# A minibinder against a phage head-tail adapter protein

A phenylalanine stands out from a long loop near the N terminus of the target, a phage head-tail adapter protein from Hyphomicrobiales. Beside this largely nonpolar loop lie strands with small hydrophobic side chains, bordered by charged residues and a tyrosine.

Target sequence: MTARVFAPLPRILTRTFRETAPAVWLRHRDDGSTASDELVVRFHQATEEVDADGFVQQSGKPTAVCAKADALRLEPSRASGKAEAIFRNDGRDELIIDGRSYDVESCSHDGYGLLTLKLIG

Starting binder, a helical protein of 94 residues: SPHFDVERIKRALRRVLERFGPEYDFLEPYIEESIEAAAERARTPEDLYPSVEIDLIEFAKENEQREPGLSAEQRERLRELLNALFEALEEALQ

Predicted structure:
Amino acid sequence: MTARVFAPLPRILTRTFRETAPAVWLRHRDDGSTASDELVVRFHQATEEVDADGFVQQSGKPTAVCAKADALRLEPSRASGKAEAIFRNDGRDELIIDGRSYDVESCSHDGYGLLTLKLIG
Amino acid sequence: SPHFDVERIKRALRRVLERFGPEYDFLEPYIEESIEAAAERARTPEDLYPSVEIDLIEFAKENEQREPGLSAEQRERLRELLNALFEALEEALQ
């Protein structure tokens, strides 16, 4: 008996996930308080390109991927809203990654439990 | 990693795979590689668990999107397996 095959994930995906690292998630709450917690993310820096004038330009935005359940463990009050609102895009949510601070431009949910954050540095 | 008993964690998850049957044996080296990579970087269980969790969710997502696709029964079984793996990982990290 052979079950339907669950193909191994490509090796390149496995190596990509090996680059997870703690970020600092800094939150300004509605009551004026702040919270700061470490959040495990997989961070992708923006790709650099040289434009027609010779200047180095970013071709895409940096992104961070985290587990929805992990974010909600750190900030349970956001469990009642839409997954796409777990991280706010109004400057009140920041990620500090490798010593650099990013604001969140958008948060998307893949429907499987991962959040992808587009970041502004 | 000097912070984690990696072999004990692997054994805990391997026991889950064995319980679910031989059709999942191919996952063992993949899960073990995820644990090894996470343990290399993590300083605490709170770092290690989400790293492995991200990997396992990505695996579930790819398998649910496969063509010709999983049956409803196969999808349910995969979710049960993942929940059991998460429980075993959490327990092994205590």

All structures and changes in binding described here are computed, not measured. At the start, the binder lays helix 3 across the target's strands and gathers several side chains around the phenylalanine, target F6. Each step modifies the running best, and a substitution is carried forward only where stated.

## Step 1: L70I

Binder L70, in the loop after helix 3, touches target F6. Adding L70I to the binder should make binding no different. Isoleucine has no lasting contact with the target, which suggests that this contact with F6 is dispensable, although a new salt bridge from binder E58 to target R42 may compensate.

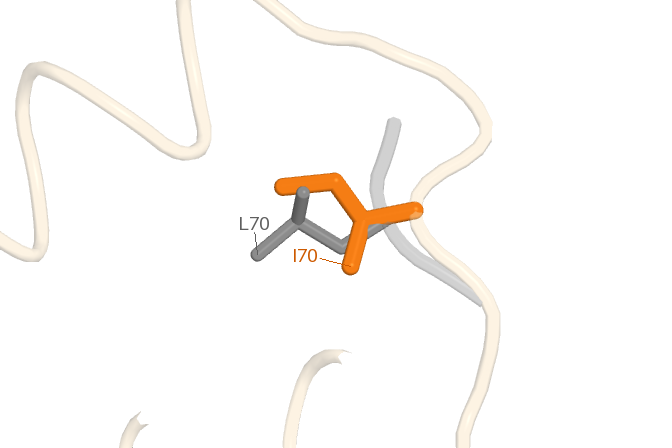
L70I, with the old side chain in gray and the new in orange; target residues, blue in close-ups, are here too distant to be drawn. The close-ups each come from a single predicted structure, whose polar contacts are dashed; the text follows the consensus of the predictions, so the two can differ.

## Step 2: A37L

Binder A37, in helix 2, makes no consistent contact with the target. The A37L variant is predicted to keep its affinity. Leucine reaches target F17, but the added nonpolar contact appears too modest to matter.

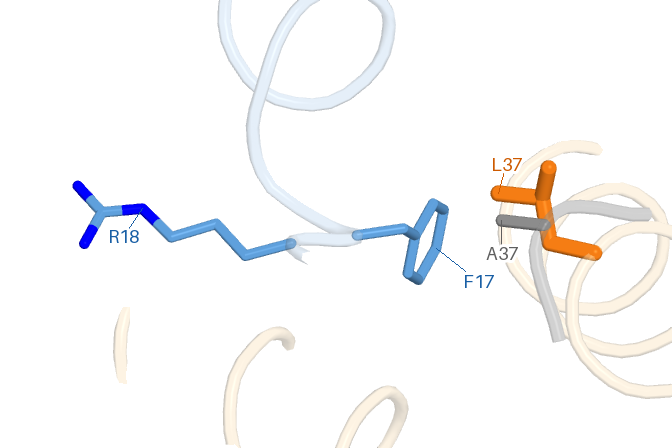
A37L beside target F17 and R18.

## Step 3: N63V

Binder N63, in helix 3, rests against target F6. The binder is modified through N63V, and its predicted affinity rises, so the substitution is carried forward.

Valine only grazes target L9 and L13, but the binder settles differently: its F26 moves from target F6, A7 and P8 to L9, P10 and R11. A nonpolar side chain may suit this loop better than an amide, though the gain could owe more to the rearrangement than to valine's own contacts.

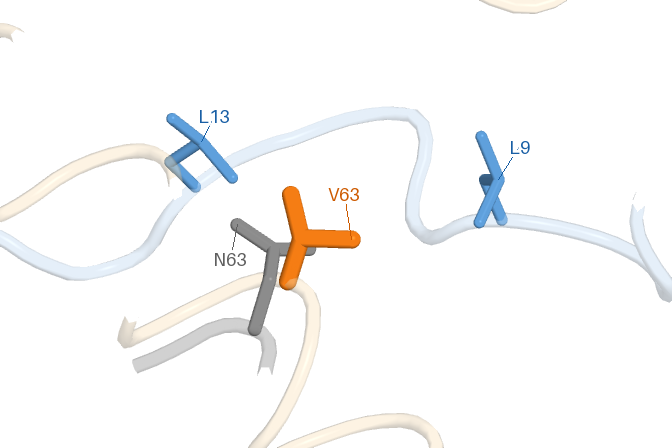
N63V with target L9 and L13, the old binder laid onto the new pose.

## Step 4: S51P

Binder S51, in helix 3, forms a hydrogen bond with target T20. In the S51P variant, the modelled association is far weaker than in the running best, and the binder cannot be placed reliably. Proline has neither a hydroxyl nor a backbone NH, so it probably both removes the hydrogen bond and disturbs the helix.

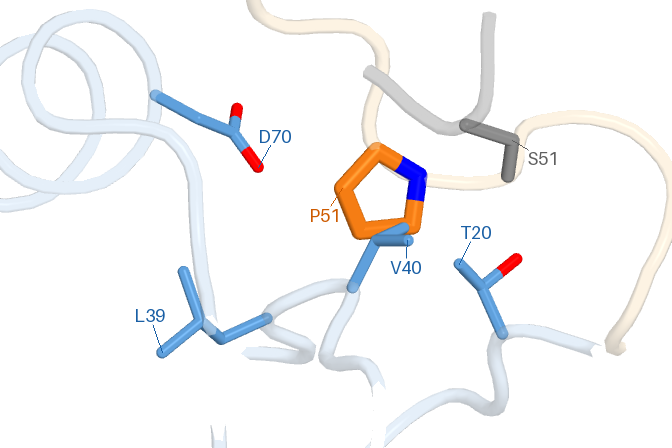
S51P laid onto the earlier pose, near target T20, L39, V40 and D70.

## Step 5: E62A

Binder E62, in helix 3, touches target L13 and forms hydrogen bonds with the T14 side chain and the backbone of T14 and R15. Following E62A, the complex is expected to be less stable. The binder shifts, and alanine meets only target I12. A methyl group cannot accept hydrogen bonds, which likely loosens the hold on the loop.

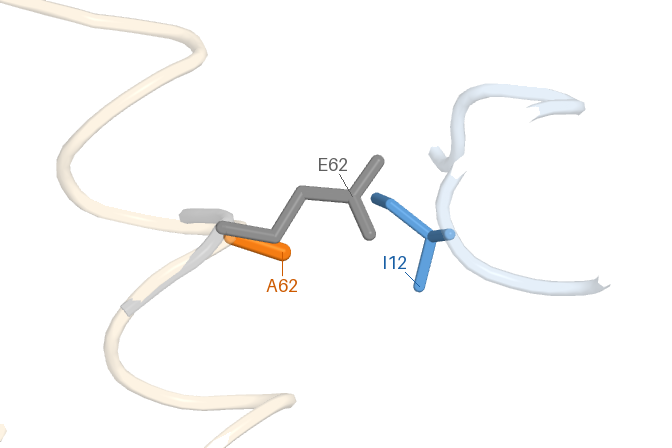
E62A next to target I12, the old binder laid onto the new pose.

## Step 6: R66A

Binder R66, at the end of helix 3, lies against target P10 and donates a hydrogen bond to the backbone of I12. The R66A variant is predicted to engage the target far less strongly than the running best does. Alanine touches only target L9, and binder E62 also loses its hydrogen bonds to target T14. Arginine's long reach seems to support a wider polar network.

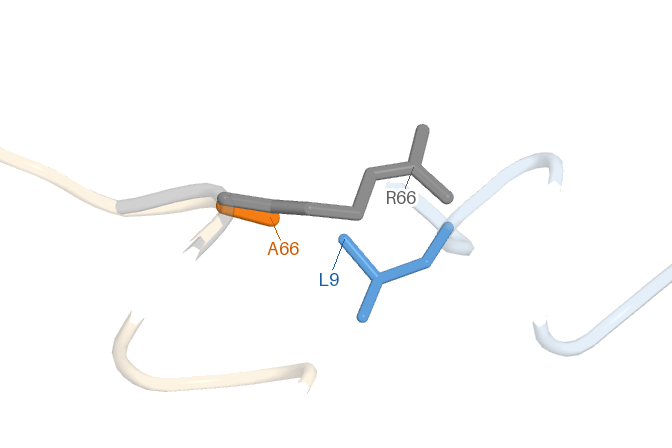
R66A near target L9, the old binder laid onto the new pose.

## Step 7: R79V

Binder R79 extends from helix 4 to target Y112. Adding R79V to the binder should make binding much weaker. Valine falls short of the tyrosine, and binder I57 loses its contact with neighbouring target G113. Poorer coverage of this loop is a plausible cause, as is the low helix propensity of valine.

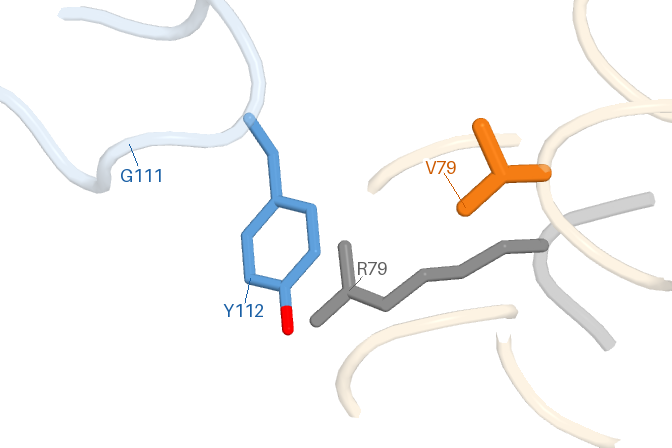
R79V with target G111 and Y112.

## Step 8: E64D/E67N

Binder E64, in helix 3, touches target Y112 and forms a hydrogen bond with it, while binder E67, in the following loop, touches target P10. In the E64D/E67N variant, the computed association is far stronger than in the running best. Both substitutions are carried forward.

Aspartate keeps both interactions with the tyrosine, and asparagine meets target F6 and bonds to the backbone of A7. The pose changes, and binder Y30 gains a hydrogen bond to the backbone of target L9. These backbone bonds may secure the loop, but neither substitution can be credited alone.

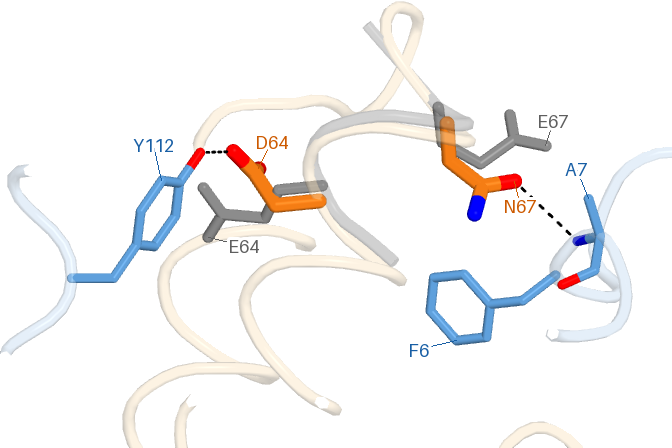
E64D/E67N with target F6, A7 and Y112, the old binder laid onto the new pose.

## Step 9: D64M

Binder D64 now holds the hydrogen bond to target Y112. Following D64M, the complex is predicted to be much less stable. Methionine still touches the ring, but the hydrogen bond is gone. Since glutamate and aspartate both make that bond, the position appears to need a good acceptor as well as contact.

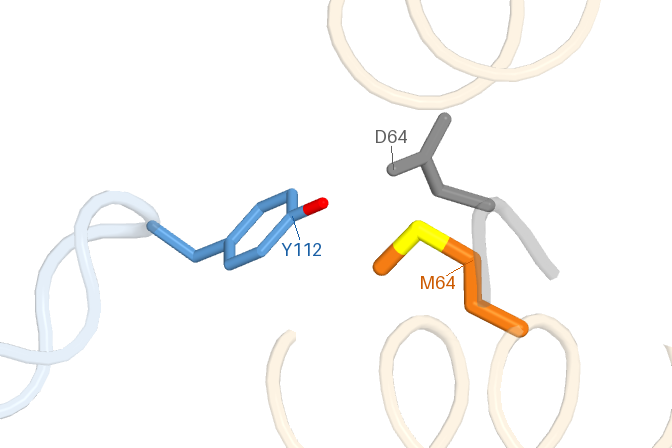
D64M beside target Y112.

## Step 10: E53N

Binder E53, in helix 3, touches target A67 and forms a salt bridge with target R73, close to the like charge of D70. The E53N variant is expected to engage the target far less strongly than the running best does. Asparagine holds no contact, and the binder's salt bridges to target R15 and R18 also disappear. The pairing with R73 apparently outweighs any repulsion from D70.

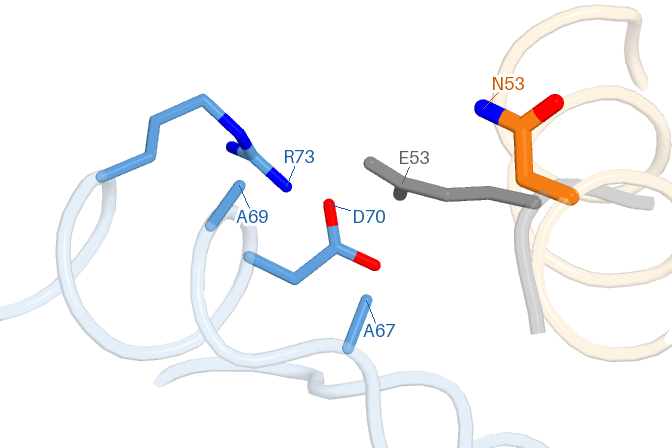
E53N facing target A67, A69, D70 and R73.

## Step 11: F26I

Binder F26, in helix 2, sits against target F6 and L9. Adding F26I to the binder should leave binding about the same. Isoleucine retains F6 and exchanges L9 for P8, suggesting that nonpolar bulk serves here without an aromatic ring.

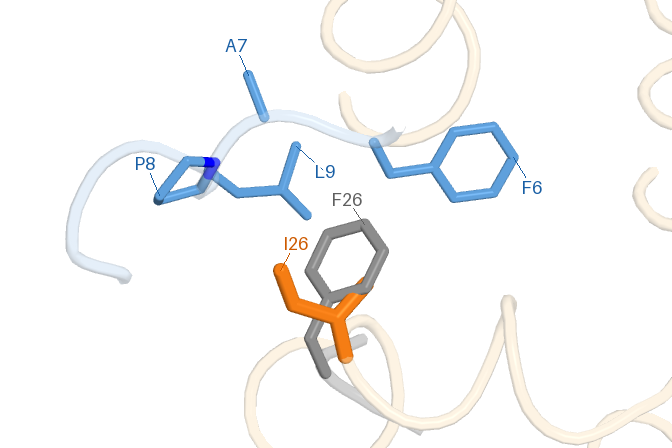
F26I along target F6, A7, P8 and L9.

## Step 12: D47F

Binder D47, early in helix 3, lies near another negative charge, target E38. The D47F variant gains predicted affinity and becomes the running best. The ring spreads over target T20, A21, P22 and V40. Replacing repulsion with nonpolar contact probably explains the gain, which comes even though binder R43 loses its salt bridge to target E38.

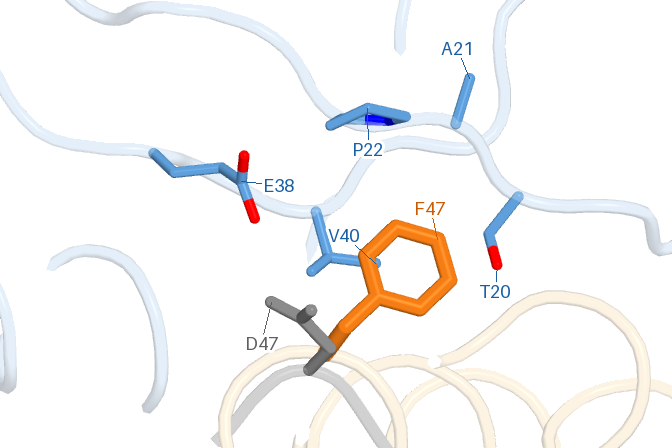
D47F among target T20, A21, P22, E38 and V40.

## Step 13: R41V/F59L

Binder R41, in helix 2, forms a salt bridge with target E19 and a hydrogen bond with the backbone of T20. Binder F59, in helix 3, contacts target L9 and L13. The binder is modified through R41V/F59L, and its computed affinity falls steeply, with no dependable placement on the target. Valine cannot replace arginine's polar bonds, and leucine offers less surface than phenylalanine. Either or both could be responsible.

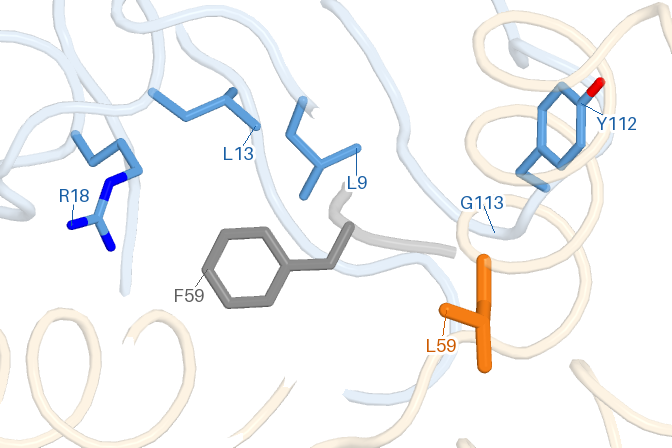
F59L laid onto the earlier pose, with target L9, L13, R18, Y112 and G113.

## Step 14: E53D

Binder E53 still touches target A67 and pairs with R73. In the E53D variant, the modelled association is far weaker than in the running best, and the pose is uncertain. Aspartate keeps the charge but, like asparagine, is one methylene shorter. Together the two variants suggest that glutamate's reach matters and that charge alone is insufficient.

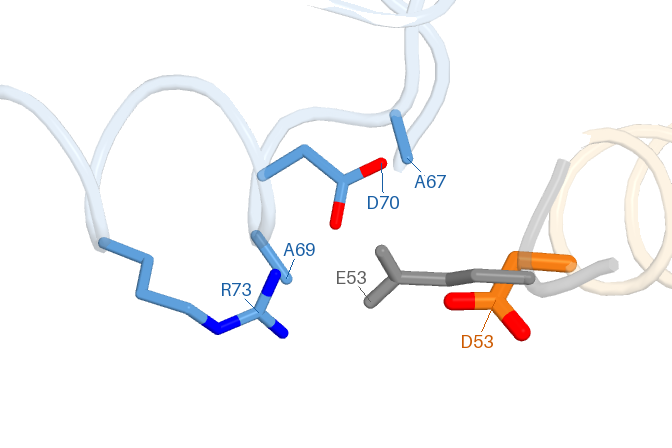
E53D near target A67, A69, D70 and R73.

## Step 15: E58D/Q74R

Binder E58, in helix 3, touches target L13, and binder Q74, in helix 4, just brushes target V5. Following E58D/Q74R, the complex is predicted to be about equally stable. Aspartate forms a salt bridge with target R42, and arginine makes fuller contact with V5. Gains and losses may cancel, but the separate effects are unknown.

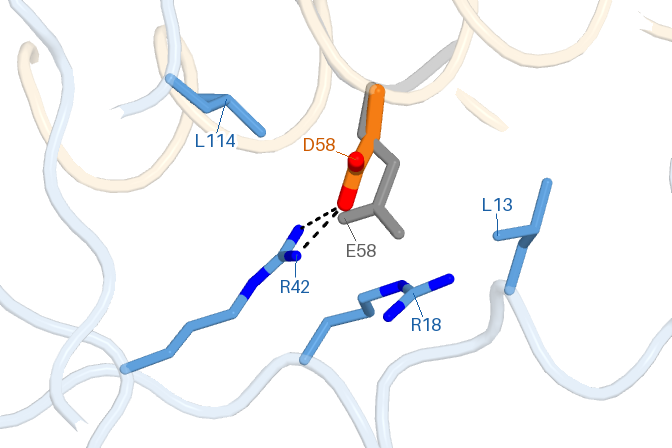
E58D with target L13, R18, R42 and L114.

## Step 16: L27I

Binder L27, in helix 2, has only glancing contact with target L9. The L27I variant is expected to engage the target far less strongly than the running best does. Isoleucine is out of contact, the pose shifts, and binder E23 and Y30 no longer rest on target F6 and L9, respectively. Leucine's slight contact cannot explain so large a loss; branching nearer the backbone may upset the binder's own packing.

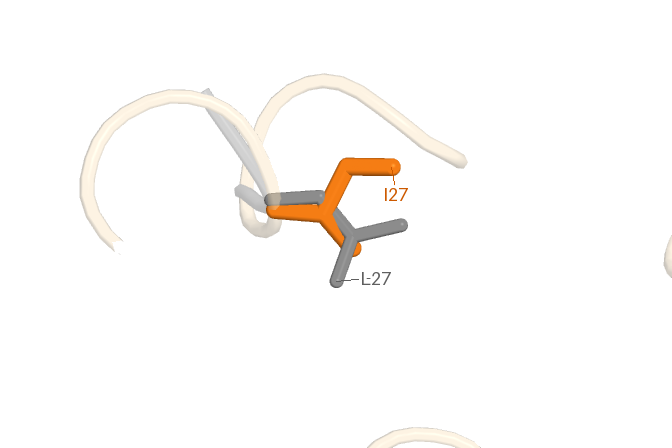
L27I, the old binder laid onto the new pose, with no target residue near enough to draw.

## Step 17: K61W

Binder K61, in helix 3, lies against target D110 and Y112 and forms a salt bridge with the former. Adding K61W to the binder should make binding no different. Tryptophan touches both residues, and its broader surface may offset the missing salt bridge.

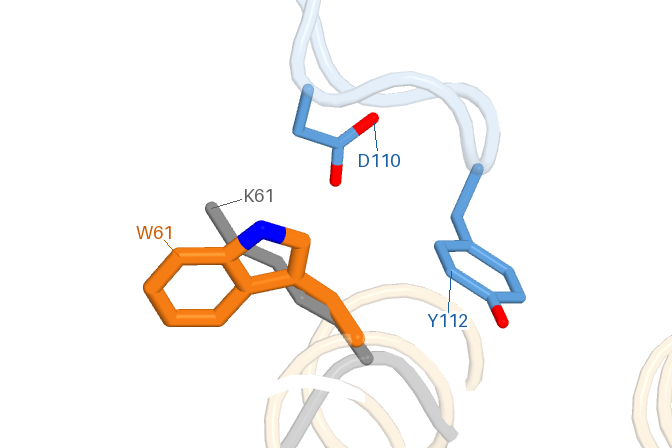
K61W against target D110 and Y112.

## Step 18: E62Y

In the running best, binder E62 touches target P10 and L13. The E62Y variant is predicted to lose much of its affinity. Tyrosine meets target P8 and I12 instead, the binder moves, and its Y30 loses the hydrogen bond to the backbone of target L9. With alanine also unfavorable, glutamate's size and polarity seem to fit this stretch of loop better than either alternative.

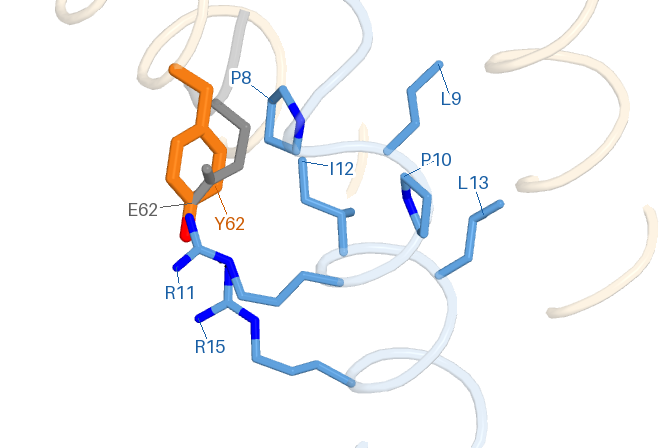
E62Y beside target P8 through L13, and R15.

## What the target wants from a binder

The best design overall is that of step 12. It carries D47F/N63V/E64D/E67N, has a confidently modelled interface, and is predicted to bind far better than the start.

Final sequence: SPHFDVERIKRALRRVLERFGPEYDFLEPYIEESIEAAAERARTPEFLYPSVEIDLIEFAKEVDQRNPGLSAEQRERLRELLNALFEALEEALQ

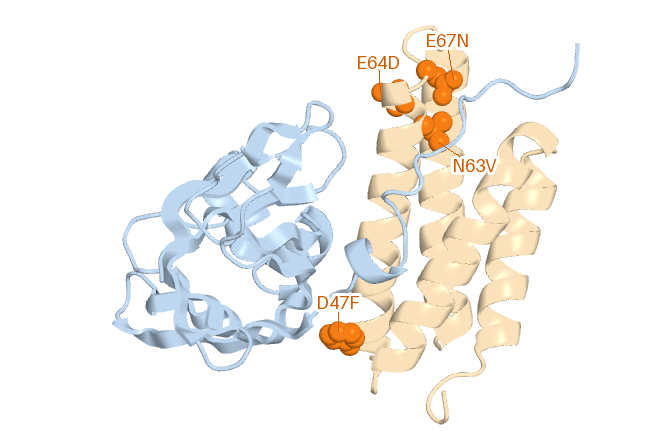
The final complex, with the target pale blue, the binder pale orange and the side chains that differ from the start as orange spheres.

Along the target's N-terminal loop, the predictions favor nonpolar contact combined with hydrogen bonds to the backbone. Binder F26, F59 and V63 supply the first, with isoleucine an acceptable alternative at 26. Binder Y30, R66 and N67 supply the second, and glutamate is preferred at 62.

Across the strands, they favor an aromatic ring over an acid at binder position 47, while binder P50, I54 and I57 provide further nonpolar contacts that no step tests. Around this patch, the favored binder residues are a full-length glutamate at 53 for target R73, serine at 51 for target T20, and an acceptor at 64 and a long side chain at 79 for target Y112.

The predictions argue against proline at binder position 51, shorter side chains at 53, 62, 66 or 79, tyrosine at 62, methionine at 64, isoleucine at 27, and shrinking 41 and 59 together. Binder positions 37, 61 and 70, and 58 and 74 as a pair, tolerate the substitutions tried, with no expected gain in affinity.